The starting design was a nanobody (VHH) modelled against a bacterial Trm112 family protein, with its CDR3 lying along a helix and the loop that follows it.

Target sequence: MALDKDLLAILCCPETKQPVSLAEEGLILRVNEAIGRGGLQNRGKHGVTQRVEGGLVRADEKIFYPIRENIPVMLIEEGIPLEQIG

Starting nanobody: QVQLQESGGGLVQPGGSLRLSCAASGGTSRYSTMSWVRQAPGEGREWVSSISDDGGSTFYADSVKGRFTIARDNVKNTLYLLMDSLKSDDTAVYYCAKERYIGYYYLLLHWGQGTQVTVSS

The two are predicted to dock like this:
Amino acid sequence: MALDKDLLAILCCPETKQPVSLAEEGLILRVNEAIGRGGLQNRGKHGVTQRVEGGLVRADEKIFYPIRENIPVMLIEEGIPLEQIG
Amino acid sequence: QVQLQESGGGLVQPGGSLRLSCAASGGTSRYSTMSWVRQAPGEGREWVSSISDDGGSTFYADSVKGRFTIARDNVKNTLYLLMDSLKSDDTAVYYCAKERYIGYYYLLLHWGQGTQVTVSS
């Protein structure tokens, strides 16, 4: 699926239906640092081992959804709880 | 299909208050997060606030936190936005909106016709 800025403006969290916004570079860096340290888990209880190119942050700033190959991965189990990023 | 109609906008002075309403019909509030978005002339859409289907969770853009309150009445199927301490930056057409599931995504696609809020300084 090609990246579409109009699509990104209207995307919602699959769980809570809150809006999402594009993660800033600083957050992406912190997520990738946590991936490198190991132990980061998604909501599906699987380890997150592949670095992310970008992501979408839920409006309450609690869940991060990866963007991989310009495709938002908007699945509940793929969400990364940001409480792990201290 | 879902029909959304906003009302309650108007002209107010800075520091004033308004209550916006959104009547929803043709759908069910049971599984529907409802949102307020706004659009000033020449600007893109700006998300303002959202409220969960049962009203138990509320979310606000930083620009309105502490000044705006979202609420819903699921018996009347009506969404509200209580706006206090209004500033000129709040001048916009305000829309209520609802998501729809399309193509593996939840998208904010159902929009009312909007109600104008004007804060004159």

All structures were computed, and every statement about binding is a prediction drawn from the modelled interface, with nothing measured. Numbering is sequential along each chain, without an antibody scheme, and residues belong to the nanobody unless labelled as the target's.

In CDR3, Y106 and L108 formed main-chain hydrogen bonds with the backbone of target C12 and I10, respectively. Y106 also lay against target P14 and K17, L107 against target I10 and L11, and L108 against target I10 and C12. Y105 covered target L11 and M74 and hydrogen-bonded to the backbone of target P72. T33 and E99 met target K17, F59 touched target Q18, and framework W47 rested on target P19 and A59.

The first variant was E99D+Y104N, both in CDR3. E99 had contacted target K17, while Y104 only grazed target M74. The calculation favored the pair, which became the current lead. D99 stayed against target K17, and N104 had no steady partner. F59 shifted from target Q18 to T16, W47 picked up target Q18, and Y105 settled against target P72. The shorter acid may have fitted better beside the lysine, but neither edit could be credited alone.

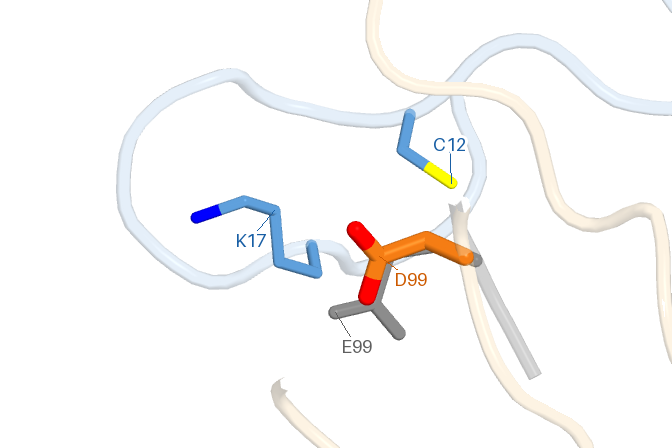
E99D is shown beside target C12 and K17, with the old side chain gray, the new one orange and target residues blue. Dashes in these pictures mark polar contacts in a single prediction; the text goes by what most predictions agree on, which may be fewer bonds.

Y106W enlarged the ring that lay against target P14 and K17. Predicted binding was reduced. Tryptophan kept those contacts and the backbone bond to target C12, but nearby L109 lost the contact it had with target I10 in the current lead. A differently shaped ring may have nudged the rest of the loop.

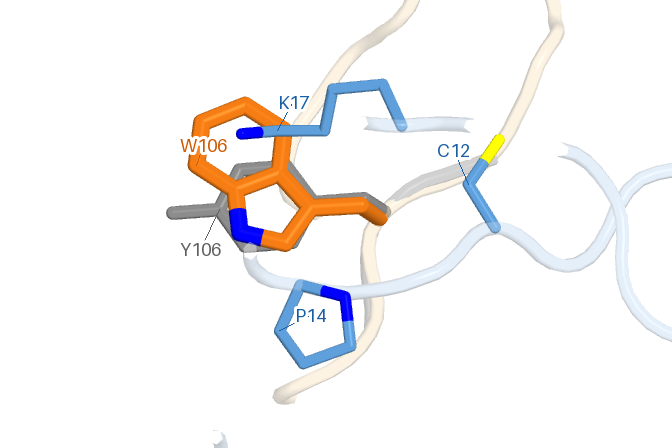
Y106W is shown with target C12, P14 and K17.

S50D+L109P changed a CDR2 serine that brushed target T16 and the CDR3 leucine touching target I10. The predicted loss was large, and the model could not place the nanobody reliably. Proline may have distorted the neighboring hydrogen-bonded backbone, or aspartate may have been poorly accommodated at the interface.

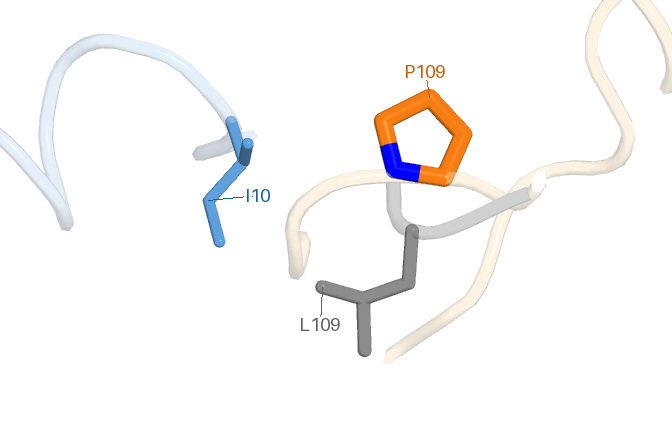
L109P is overlaid on the current lead's pose beside target I10.

T33S removed a methyl group from the CDR1 residue touching target K17. Predicted binding was essentially unchanged, and the current lead kept threonine. Serine made the same contact, suggesting that the methyl added little in this setting.

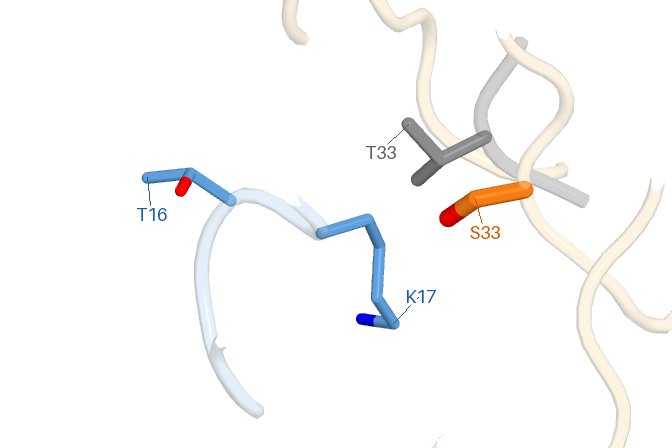
T33S appears next to target T16 and K17.

Y106F took the hydroxyl off the ring resting on target P14 and K17. The modelled interaction got weaker. Phenylalanine preserved those contacts and the bond to target C12, while L109 again left target I10. The hydroxyl may have suited the polar surroundings of the lysine, although no specific bond accounted for its value.

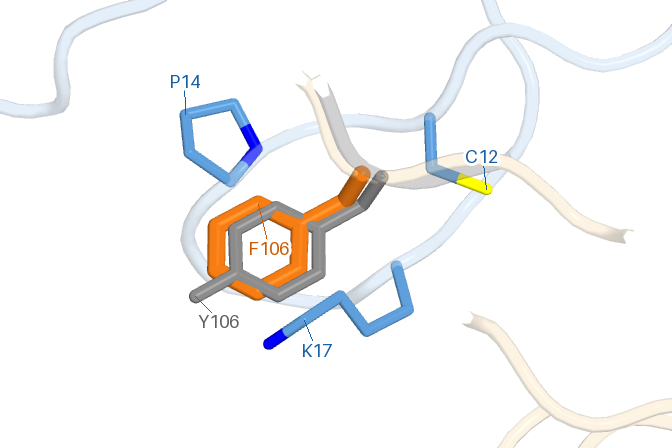
Y106F is drawn with target C12, P14 and K17.

D99L replaced the acid beside target K17 with a hydrophobic side chain of similar size. The calculation strongly disfavored it and gave no dependable binding geometry. Losing a negative charge next to the positive lysine was a plausible cause.

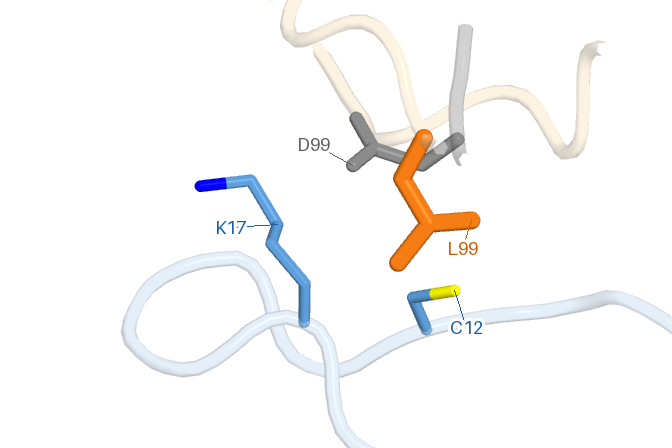
D99L is superimposed on the current lead's pose near target C12 and K17.

Y105V+L107W altered the tyrosine spanning target L11, P72 and M74 and the leucine that by then touched target L7, I10 and L11. This variant was much less likely to bind, by the model, and its placement was uncertain. Valine has no side-chain group to bond with the backbone of target P72, and tryptophan may have been too bulky against the helix. Either could have been responsible.

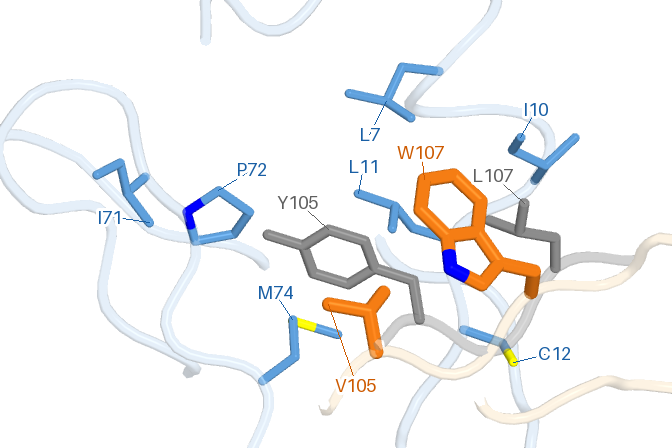
Y105V+L107W is shown among target L7, I10, L11, P72 and M74.

Y106E put an acid in place of the ring contacting target P14 and K17. The result was a large predicted loss, with no well-defined complex. A nearby lysine was apparently not enough to make an acid suitable here, perhaps because glutamate offered a poor surface for the target's proline and was costly to pull out of water.

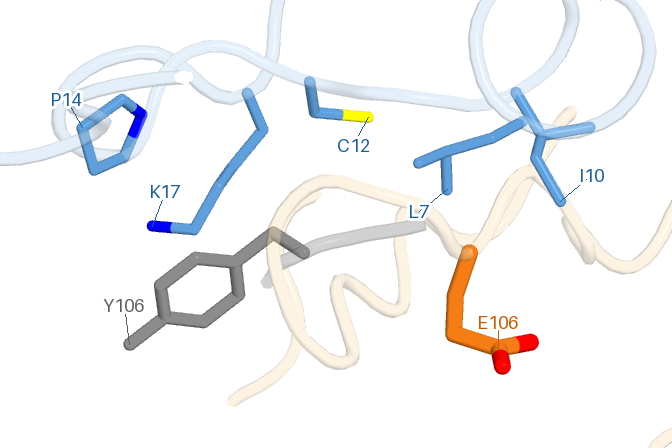
Y106E is laid onto the current lead's pose with target C12, P14 and K17.

Y106A cut the same ring, which had covered target P14 and K17, back to a methyl group. Predicted binding was reduced. The backbone bond to target C12 survived, but the side-chain packing disappeared, and W47 left target A59. Y101 gained hydrogen bonds to target K17 and the backbone of target P14, and N104 reached target L75. These new contacts may have partly offset the missing ring.

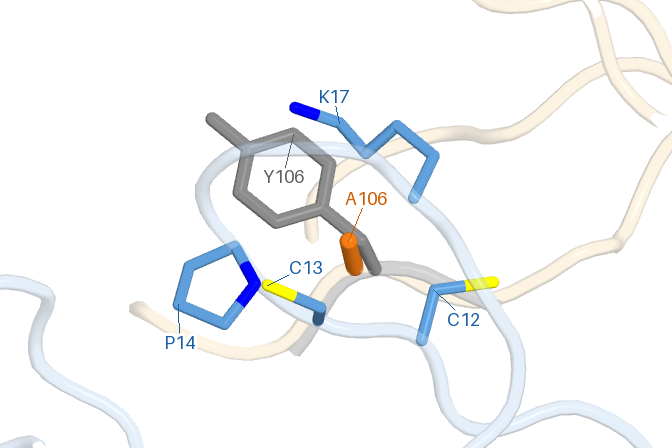
Y106A appears with target C12, C13, P14 and K17.

S35E+L107I changed a CDR1 serine at the fringe of target K17 and the leucine against target L7, I10 and L11. The modelled interaction got much weaker, leaving no trustworthy contacts to inspect. Glutamate may have been crowded, or isoleucine, which branches closer to the backbone, may have fitted the helix poorly.

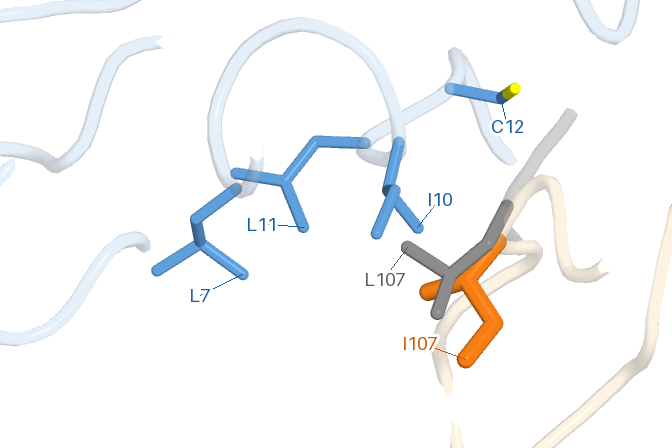
L107I is shown facing target L7, I10, L11 and C12.

T33E+L107I combined the same edit at the target helix with an acid replacing the threonine beside target K17. It was strongly disfavored by the calculation, which found no reliable arrangement. Suspicion fell on the shared L107I, but both variants also introduced a glutamate, so the cause remained open.

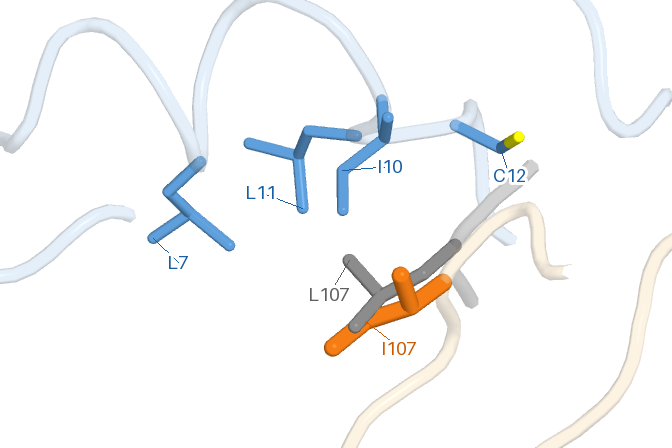
L107I is overlaid on the current lead's pose by target L7, I10, L11 and C12.

D99F exchanged the aspartate contacting target K17 for an aromatic ring. Predicted binding fell sharply, and the nanobody's position became uncertain. Together with D99L, this suggested that hydrophobic surface could not substitute for a small acid here.

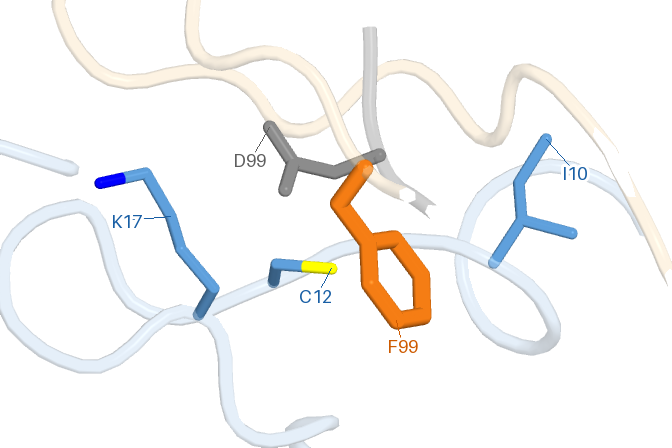
D99F is placed on the current lead's pose near target I10, C12 and K17.

F59Y+L108R edited the CDR2 ring touching target T16 and the CDR3 leucine that contacted target C12 and bonded to the backbone of target I10. The pair brought a predicted gain and became the current lead. Y59 lay against target E15 and T16 and hydrogen-bonded to the backbone of target E15. R108 kept the main-chain bond, rested on target I10 and C12, and added a hydrogen bond to the backbone of target K17. Y105 gained target M1, while W47 lost target A59 and L109 lost target I10. Both new side chains offered a polar tip while retaining packing, so either or both may have helped.

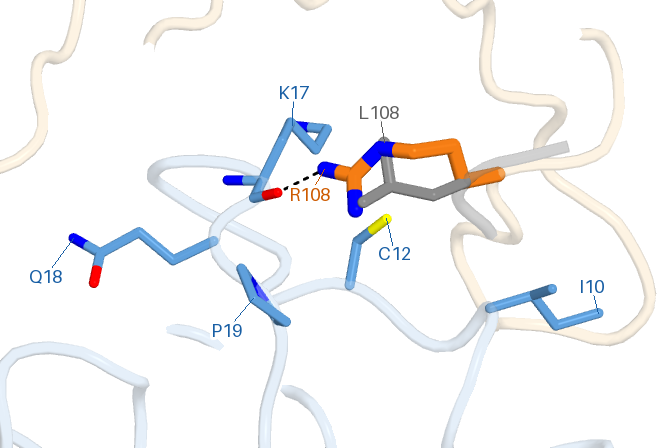
L108R is shown with target I10, C12, K17, Q18 and P19.

R108N shortened the residue that lay across target I10 and C12 and reached the backbone of target K17. The variant was far less likely to bind, by the model, and had no convincing placement. Asparagine probably lacked both arginine's reach and the nonpolar surface that arginine and leucine shared.

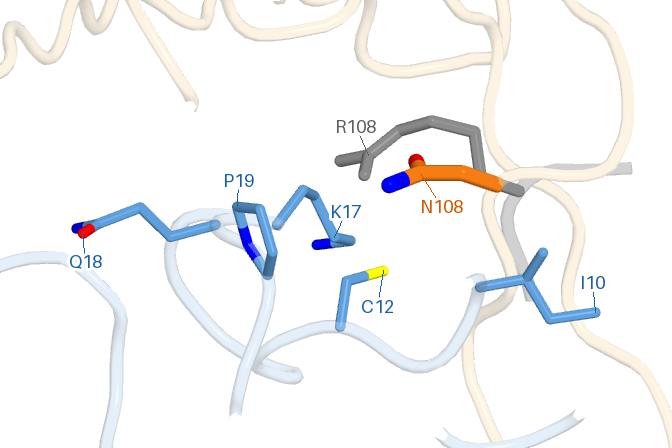
R108N is drawn beside target I10, C12, K17, Q18 and P19.

Y106F was then applied to the updated lead, where the tyrosine still met target P14 and K17. This time the predicted loss was large, and the complex could not be modelled with confidence. The hydroxyl thus mattered in both backgrounds, for a reason the contacts did not reveal.

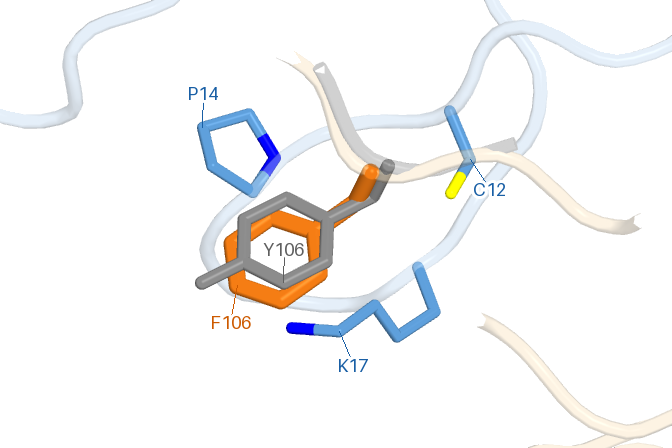
Y106F appears alongside target C12, P14 and K17.

Y106I+L107W replaced the ring over target P14 and K17 and the leucine against target I10 and L11. The calculation strongly disfavored the pair and left its orientation unresolved. Every single substitution of Y106 had already been costly, so the contribution of tryptophan could not be separated.

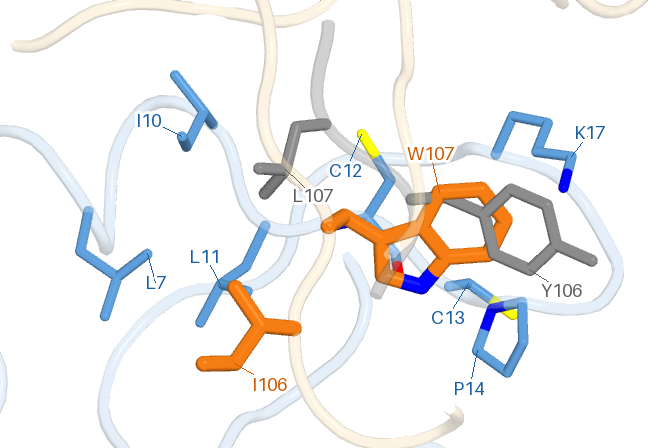
Y106I+L107W is shown with target I10, L11, C12, P14 and K17.

T33S again trimmed the threonine touching target K17, now with Y59 and R108 present. Predicted binding was greatly improved, and this variant became the current lead. Serine still contacted target K17, and Y105 lost target M1, neither of which explained the gain. Since the same edit had earlier been neutral, its effect appeared to depend on one or both intervening edits.

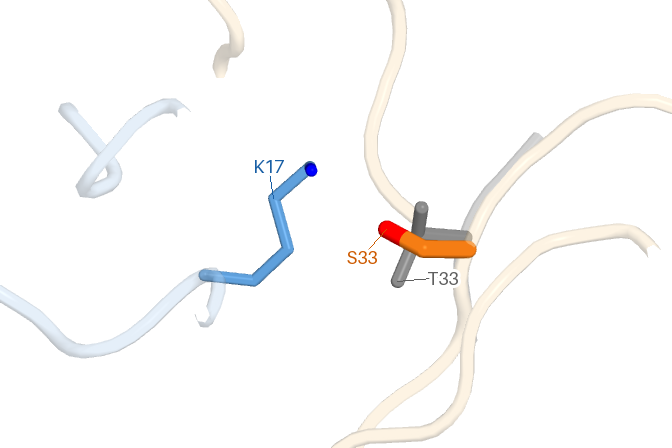
T33S is shown beside target K17.

Y106F+L107D removed the hydroxyl from the ring at target P14 and K17 and put a charge where leucine met target I10 and L11. The modelled interaction got far weaker, with no dependable geometry. Y106F had been unfavorable alone, and an aspartate facing hydrophobic side chains probably added to the cost.

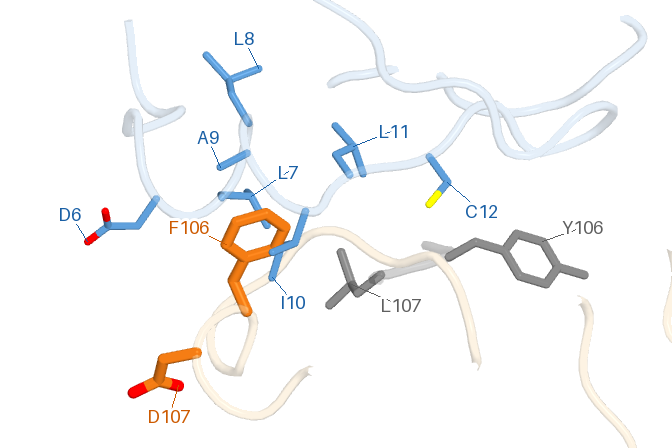
Y106F+L107D is superimposed on the current lead's pose along target D6 through C12.

L107G removed the side chain contacting target I10 and L11. Predicted binding was greatly reduced. Glycine only skimmed target I10, L11 and C12. Y105 lost target M74 and its bond to target P72, and Y106 lost target K17. In exchange, W47 and S50 touched target K17, and Y59 regained a bond to the backbone of target E15 that had not held steady. The leucine seemed both to cover the hydrophobic patch and to hold its neighbors in place.

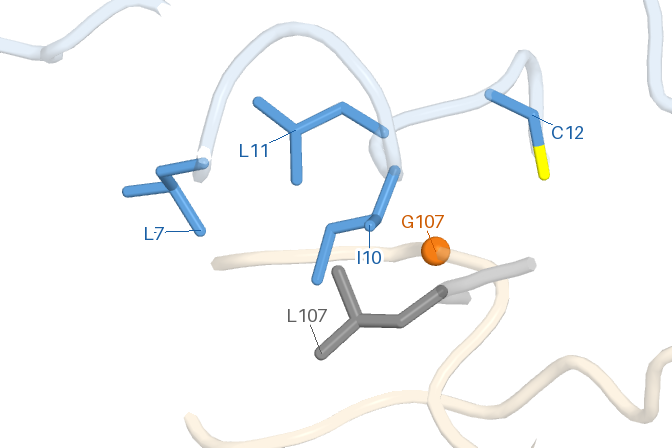
L107G is drawn with target L7, I10, L11 and C12.

The best design overall carried T33S+F59Y+E99D+Y104N+L108R. The calculation strongly favored it over the start, and its interface was modelled with confidence.

Final nanobody: QVQLQESGGGLVQPGGSLRLSCAASGGTSRYSSMSWVRQAPGEGREWVSSISDDGGSTYYADSVKGRFTIARDNVKNTLYLLMDSLKSDDTAVYYCAKDRYIGNYYLRLHWGQGTQVTVSS

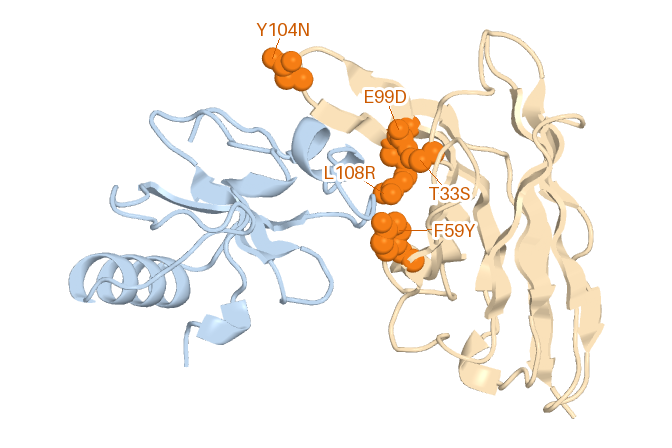
The final complex is shown with the target pale blue, the nanobody pale orange and the side chains that differ from the start as orange spheres.

For this target, the predictions favored a CDR3 whose backbone paired with target I10 and C12, with positions 105 to 108 carrying the core of the interface. Tyrosine at 105 covered target L11, P72 and M74, although it was never edited alone. At 106, tyrosine against target P14 and K17 outperformed every replacement tried, including other aromatics. Leucine at 107 suited the hydrophobic patch of target I10 and L11. Position 108 did best with a long side chain, with arginine able both to pack and to reach the backbone of target K17.

Around that core, the favored design placed an acid at 99 and a small serine at 33 beside target K17, the serine helping only once Y59 and R108 were present. Aromatic Y59 and W47 lined the target loop from E15 to P19. The predictions argued against hydrophobic residues at 99, replacing Y106, stripping the side chain from 107 and using a short polar residue at 108. Acids at 33, 35 or 50, valine at 105, proline at 109, and isoleucine, tryptophan or aspartate at 107 also warranted caution, although they appeared only in disfavored pairs.